User: How does this starting nanobody sit on its target, a 4,5-dioxygenase from Pseudomonadota?

Target: MTSSDIATITGWHAHVYFDASSRDAAWAFRETIERRFGASVQLGRFHERLVGPHPTWSYQIAFEPTQFADVVPWLVLHHGALDVFLHPNTGDELRDHRDAAAWIGRSYTLNLDALTP

Starting design: EVQLVESGGGLVQPGGSLRLSCAASGFPFRRYGTSWVRQAPGKGLEWIGRINGGGRTNYNPSLKSLVTISRDNSKNTLYLQMNSLRAEDTATYYCAKSKFAGYGYDDDEDYIDYWGQGTTVTVSS

Structure prediction before any mutation:
């Protein structure tokens, strides 16, 4: 009997991946997200450097579980050539990134060593 | 409204230990990173460390051997354990909340949006 892990999800992160060549497209997409969702999501800093486990430049979209059905389908339909790493926030940081990863577009190998002490 | 209330400060002898608590309310505690910061009399703020929602910690290297940060999400409480205290550890100790929900990464430039009132620790013979 499988216990439900869904109740452990307190939020979601979607990380939009980009590099120098896609920087302008990533910024334009970020502006579109802000216009479409406003306060329904939290947009993180636009990182033109590597942060955490992310193997390329990125910015974060944080949203509540109640926003999943609005945010995620929209990202699936509108991400264009940009790739998006989606994971839940369950309190188990390593498992969330390693085992609960979802990809919109290409997938990447994460630098998981950044998530250990 | 977001509240962070530190407690557990007081007078302790050199070489002693002390555990500070920070009771959090008004936000979903388990979703946010939290930090400890201290200010010695007449000095600037000194970052002690942080713990994210998943329990991963990051410490000021100069303090790492002396402190341990932990959290209890069921009690909405952040803790700072301090050992081998010295006179230079005399300070007001603050807990703080990160502005953005999520785990926060080593390279994250977390904004602090809320601070507690502080609790005073005095290390004296």
């Amino acid at each position: 009997m499988t216990s439900s892990d869904i109740a452990t999800i307190t939020g979601w992160h979607a990380h939009v991946y980009f590099d120098a060549s896609s920087r302008d497209a990533a910024w334009a997409f970020r502006e579109t997200i802000e216009r479409r969702f406003g306060a329904s999501v939290q947009l993180g800093r636009f990182h033109e450097r590597l942060v955490g486990p992310h193997p390329t430049w990125s910015y974060q979209i944080a949203f509540e579980p109640t926003q999943f059905a609005d945010v995620v389908p929209w990202l699936v339909l509108h991400h264009g050539a940009l790739d998006v790493f989606l994971h839940p926030n369950t309190g188990d940081e390593l498992r969330d990134h390693r085992d609960a990863a979802a990809w919109i577009g290409r997938s990447y190998t994460l630098n998981l060593d950044a998530l250990t002490p | 409204e977001v509240q962070l209330v530190e407690s557990g400060g007081g007078l302790v002898q050199p070489g002693g230990s002390l555990r500070l608590s920070c009771a959090a309310s008004g936000f979903p505690f388990r979703r946010y990173g939290t930090s400890w910061v201290r200010q010695a009399p007449g000095k600037g703020l000194e970052w002690i460390g942080r713990i994210n929602g998943g329990g991963r910690t990051n410490y000021n290297p100069s303090l790492k051997s002396l402190v341990t940060i932990s959290r209890d999400n069921s009690k909405n409480t952040l803790y700072l354990q301090m050992n081998s205290l010295r006179a230079e550890d005399t300070a007001t100790y603050y807990c703080a909340k990160s502005k953005f929900a999520g785990y926060g990464y080593d390279d994250d430039e977390d904004y602090i949006d809320y601070w507690g009132q502080g609790t005073t620790v005095t290390v004296s013979s």

Model: Every structure and binding outcome here comes from a computer model, not from measurement. Numbering is sequential along each chain, with no antibody scheme.

In the binder's CDR3, Y103 lies against target H87, N89, E93 and H97 and hydrogen-bonds to D96, while binder Y105 nestles among target H15, G52, P53, H54 and L115. From CDR2, N52 and R56 converge on target E93. CDR1 reaches target T10 and E64, and other CDR3 residues meet target Q42, R45 and V51.

User: Binder R56 forms a salt bridge with target E93 and rests on L115. By your best estimate, does R56V strengthen, weaken or preserve binding?

Model: It weakens it, by this estimate. The model finds no reliable placement for the binder, probably because valine lacks both the reach and the charge to pair with E93.

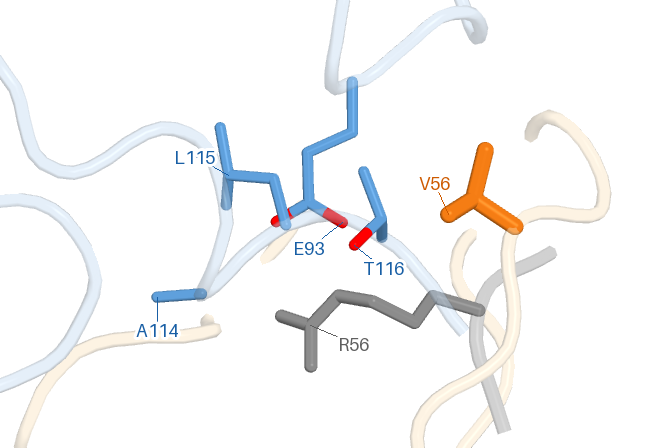
R56V near target E93 and L115, with the old side chain gray, the new one orange and target residues blue. Throughout, dashed lines are the polar contacts of just the one model drawn; the text follows the consensus of the predictions, so the two can differ.

User: Binder Y111 lies against target R45 and hydrogen-bonds to it. What's the binding outcome of Y111R?

Model: No meaningful shift is predicted. R111 still leans on R45 despite their like charges, which suggests a tolerant position. The starting design remains the incumbent.

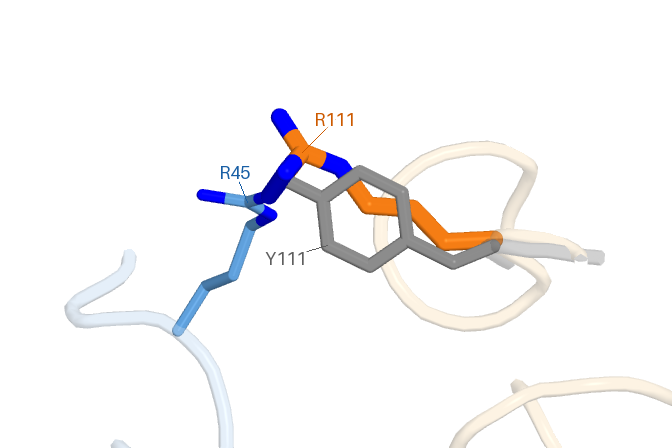
Y111R beside target R45.

User: Binder Y105 fills the pocket around target P53 and hydrogen-bonds to H97. Does Y105R improve binding, or is it a liability?

Model: It's a predicted liability, and the binding mode becomes uncertain. A flexible, charged chain is probably a poor substitute for a flat ring among these histidines.

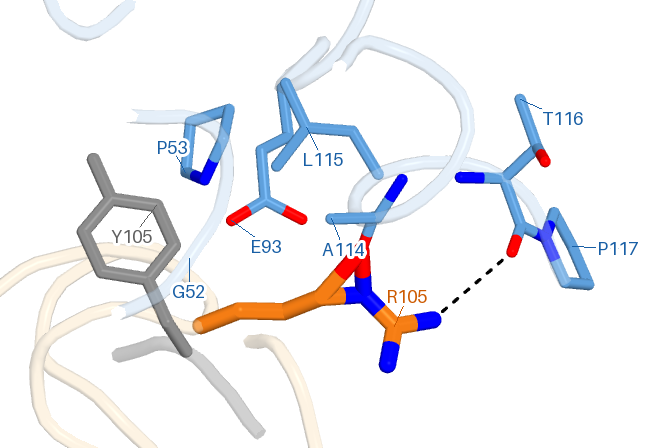
Y105R near target G52, P53 and L115.

User: Would Y105I, in that same pocket, be a step backward?

Model: Yes, modelled binding worsens, with no convincing complex. Hydrophobicity alone seems insufficient, since isoleucine supplies neither the ring nor the hydroxyl.

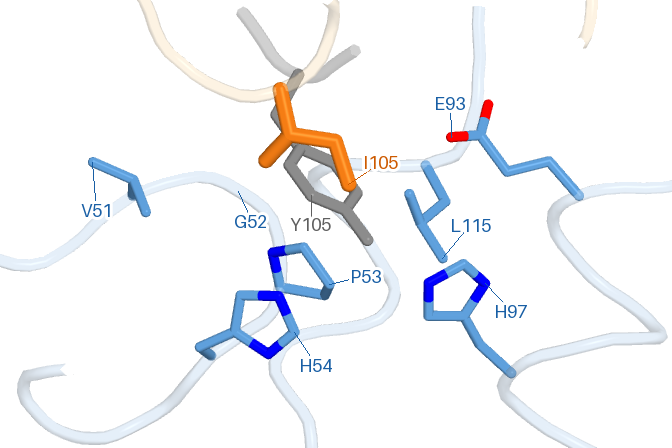
Y105I among target P53, H54, H97 and L115.

User: Describe how R56N, which replaces the binder's salt-bridge partner for target E93, binds compared with the incumbent.

Model: It is expected to bind more weakly, and its placement is unresolved. Asparagine can form hydrogen bonds, but a short, neutral side chain apparently cannot stand in for arginine.

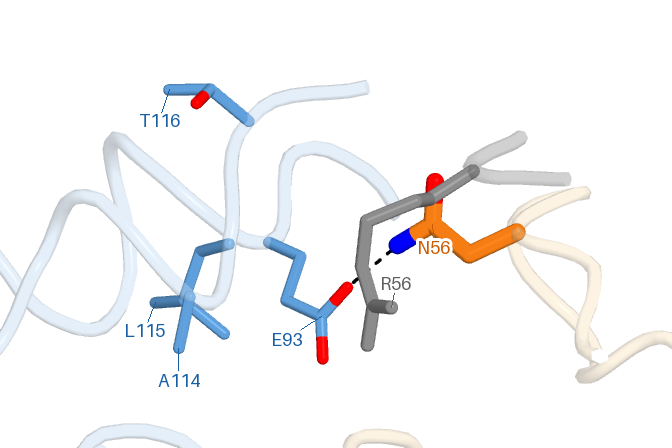
R56N near target E93 and L115.

User: Binder Y32 only grazes target Q42. I'm worried Y32F might wreck binding. Should I be?

Model: No, it seems to leave predicted binding alone. F32 makes no lasting target contact, so the hydroxyl looks dispensable. The mutation is not carried forward.

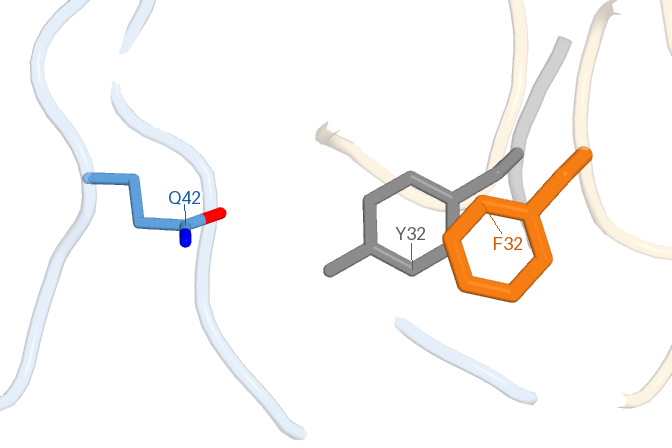
Y32F beside target Q42.

User: Binder G53 has no consistent target contact, while R56 engages target E93 and L115. What's your estimate for G53L with R56K?

Model: The pair preserves binding, by this estimate, and the incumbent stays. L53 brushes target G91, and K56 only skims target E93, A114, L115 and T116. Elsewhere, binder F100 settles on target Q42 and L43, and binder Y103 bonds to the target's D92 backbone. These gains may offset the lost salt bridge.

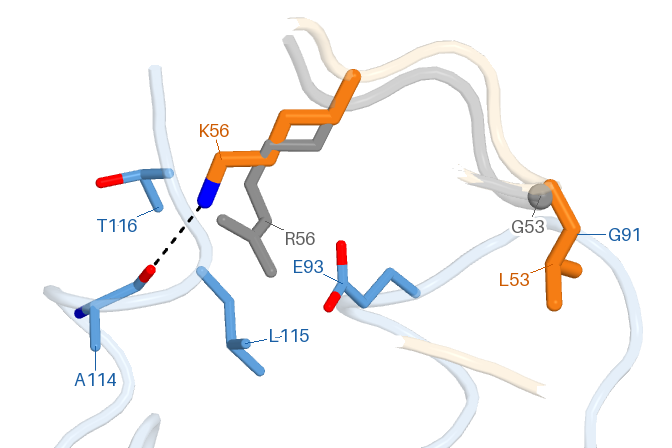
G53L and R56K near target G91, E93 and L115.

User: What's the outcome of R56K alone, at that contact with target E93?

Model: A predicted reduction, with no dependable pose. Positive charge seems insufficient without arginine's longer reach and forked hydrogen-bonding tip. The comparison also suggests that L53 compensates for lysine in the paired design.

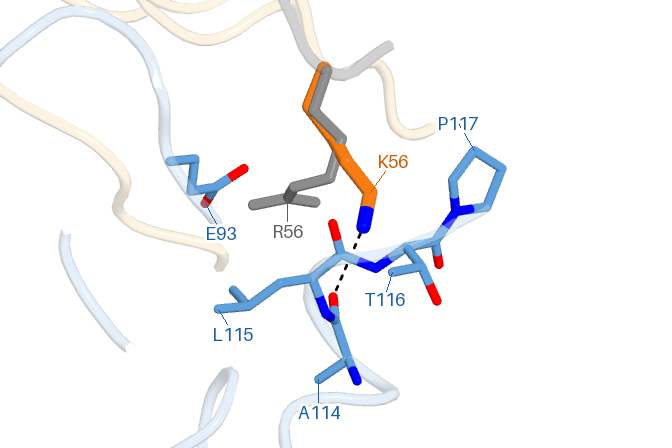
R56K near target E93, A114 and L115.

User: Binder F100 lightly touches target L43. Is F100Y an improvement or a liability?

Model: Neither; it's neutral in the model. Y100 lies against target L43 and G44, but the added contact brings no clear benefit, so the incumbent keeps F100.

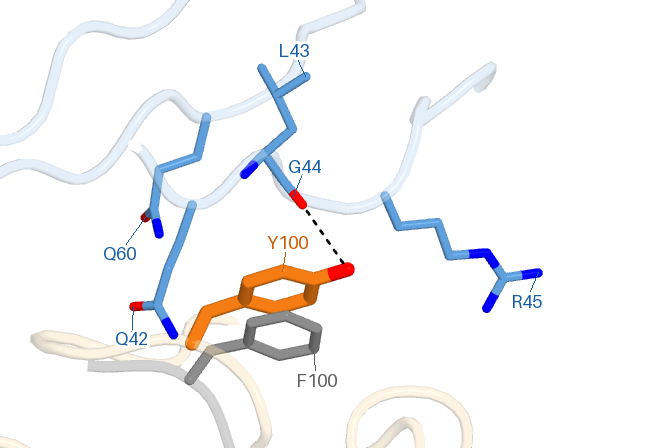
F100Y beside target Q42, L43 and G44.

User: Binder Y103 spans target H87, N89, E93 and H97 and bonds to D96. Would Y103N be a step backward?

Model: Yes, computed binding worsens, and the binder no longer docks convincingly. Asparagine is probably too small to cover that surface and still reach D96.

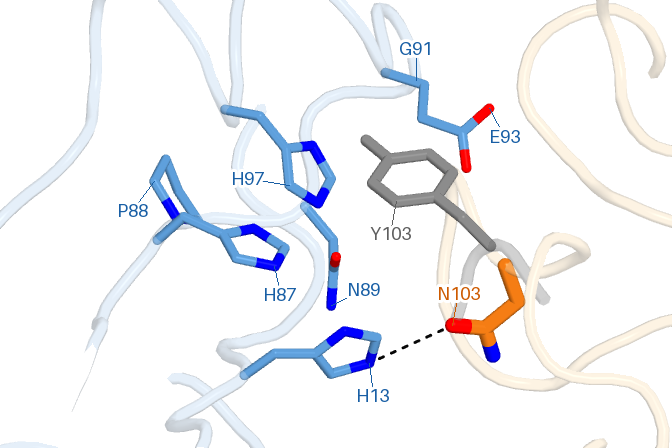
Y103N among target H87, N89, E93 and H97.

User: Binder Y32 brushes target Q42, and binder D106 has no regular partner. How does Y32Q with D106I compare with the incumbent?

Model: It is predicted to bind more weakly, with no trustworthy pose. The sparse original contacts don't explain this, and neither mutation can be blamed individually.

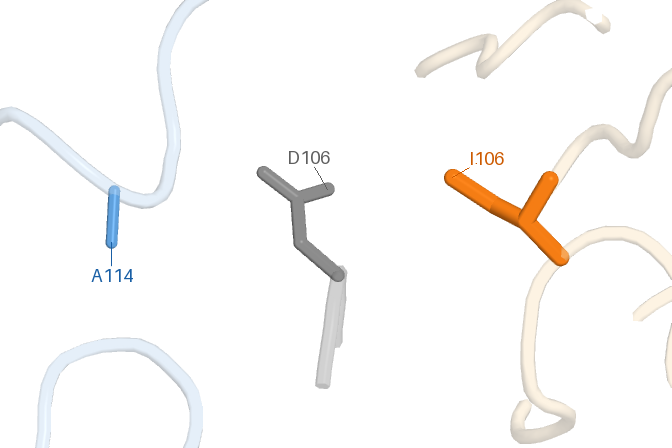
D106I near target A114, with the variant laid onto the earlier design's pose.

User: Should I worry about F100L, given binder F100's light touch on target L43?

Model: No, it is predicted to enhance binding, and this design becomes the incumbent. L100 packs against target Q42. Binder K99, D107 and D108 gain hydrogen bonds to target Q42, G52 and H47 respectively, although binder R30 leaves target T10. A smaller side chain may let CDR3 seat more closely.

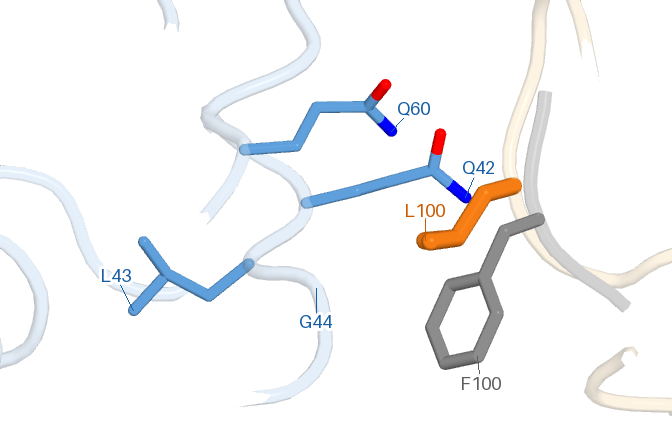
F100L beside target Q42, L43 and Q60.

User: On this new incumbent, does R56Y strengthen, weaken or preserve binding? The arginine still meets target E93 and L115.

Model: It weakens it greatly, by this estimate, leaving no credible complex. Tyrosine offers bulk but no salt bridge, which again points to a specific need for arginine.

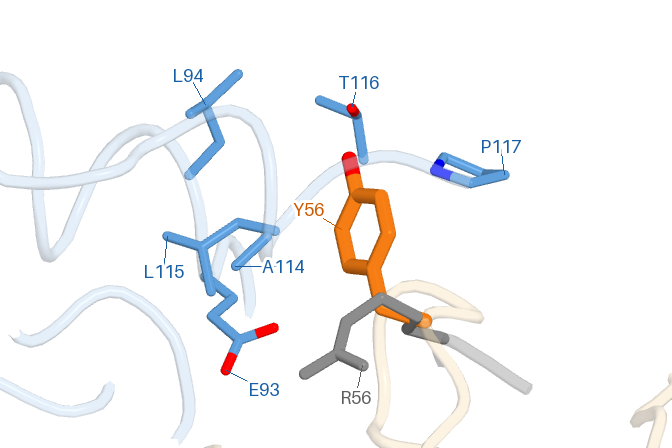
R56Y near target E93, L94 and L115.

User: Binder G53 still holds nothing on the target. What's the outcome of G53I?

Model: A large predicted improvement, so I53 joins L100 in the incumbent. I53 grazes target N89 and G91. Binder Y105 gains packing with target H97 but loses a hydrogen bond to H54. Binder R31 loses its salt bridge to target E64, and binder Y103 its bond to the target's T90 backbone. These contacts don't explain so large a gain, though a branched side chain might fill a gap or steady CDR2.

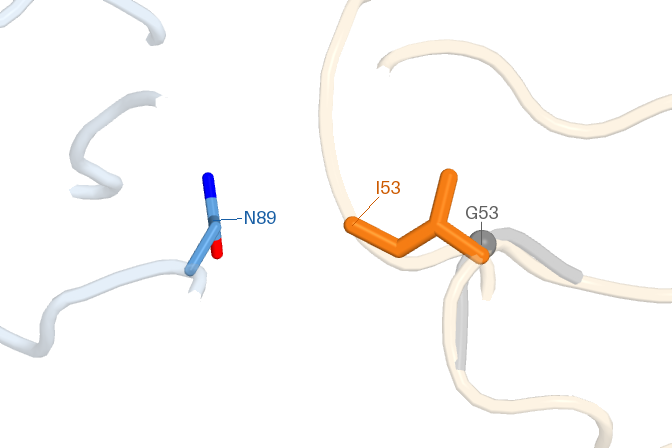
G53I beside target N89.

User: Binder Y103 now bonds to target D96 and the G91 and D92 backbones, alongside its ring packing. Does Y103L improve binding, or is it a liability?

Model: It's a severe liability in the prediction, and no clear pose emerges. With asparagine and leucine both falling short, the site appears to need the ring, the hydroxyl or both.

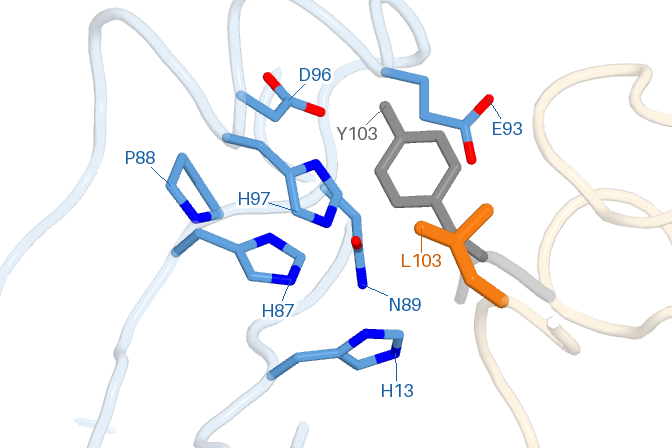
Y103L among target H87, N89, D96 and H97.

User: Binder R31 rests on target T10. Binder D106 now forms a salt bridge with target R49, touches V51 and bonds to the G52 backbone. Would R31F with D106Q be a step backward?

Model: Yes, predicted binding worsens. F31 keeps the T10 contact, but Q106 lets go of the target. Binder Y105 trades packing on target H97 for a bond to H54, and binder D107 and D110 pick up target R49 and R45 respectively. Losing the aspartate's interactions is a plausible cause, though neither mutation is isolated.

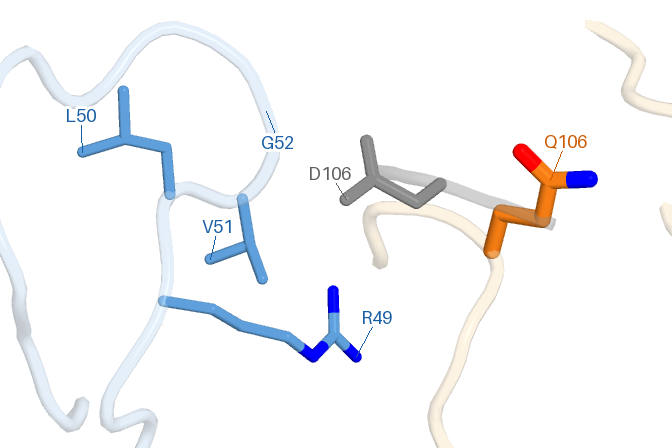
D106Q near target R49, V51 and G52.

User: Binder L100 sits against target Q42, and binder Y111 now only brushes target R45. Describe how L100Q with Y111D binds compared with the incumbent.

Model: It binds more tightly in the model, and both mutations are kept. Q100 retains the Q42 packing and adds hydrogen bonds to target Q60 and the L43 backbone. D111 forms a salt bridge with target R45. Both seem to suit this polar patch, but their contributions can't be separated.

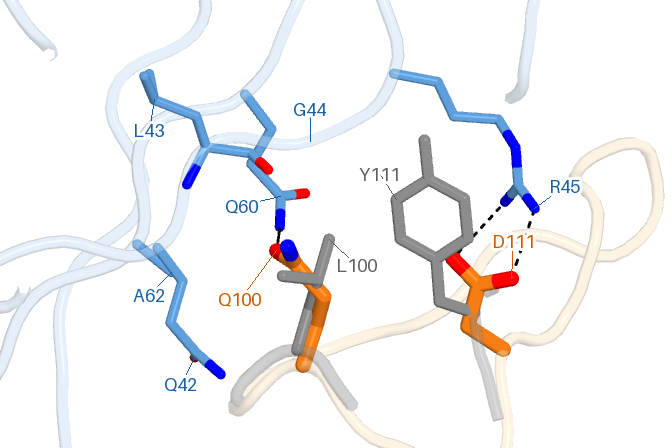
L100Q and Y111D near target Q42, L43, R45 and Q60.

User: Which design ranks highest overall?

Model: The one carrying G53I, F100Q and Y111D relative to the start. Its predicted binding is far better than the starting design's, and its interface is modelled with confidence.

Final design: EVQLVESGGGLVQPGGSLRLSCAASGFPFRRYGTSWVRQAPGKGLEWIGRINIGGRTNYNPSLKSLVTISRDNSKNTLYLQMNSLRAEDTATYYCAKSKQAGYGYDDDEDDIDYWGQGTTVTVSS

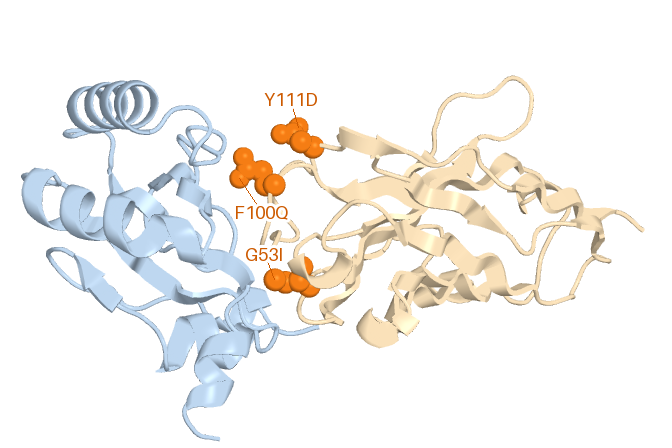
The whole final complex, with the target pale blue, the binder pale orange and side chains that differ from the start as orange spheres.

User: What does this target want from a binder?

Model: The predictions favor three anchors on the binder: Y103 reaching target D96, Y105 among target H15, H54 and H97, and R56 paired with target E93. Around them, they favor isoleucine at binder position 53, against target N89. At binder position 100, leucine fares better than the aromatic residues tried, and glutamine does better still when combined with D111 facing target R45. Binder D106 looks worth keeping, though the evidence comes only from paired mutations.

They argue against replacing either anchor tyrosine with a non-aromatic residue, or exchanging R56, even for lysine. Adding a hydroxyl to binder F100 or removing one from Y32 makes little predicted difference.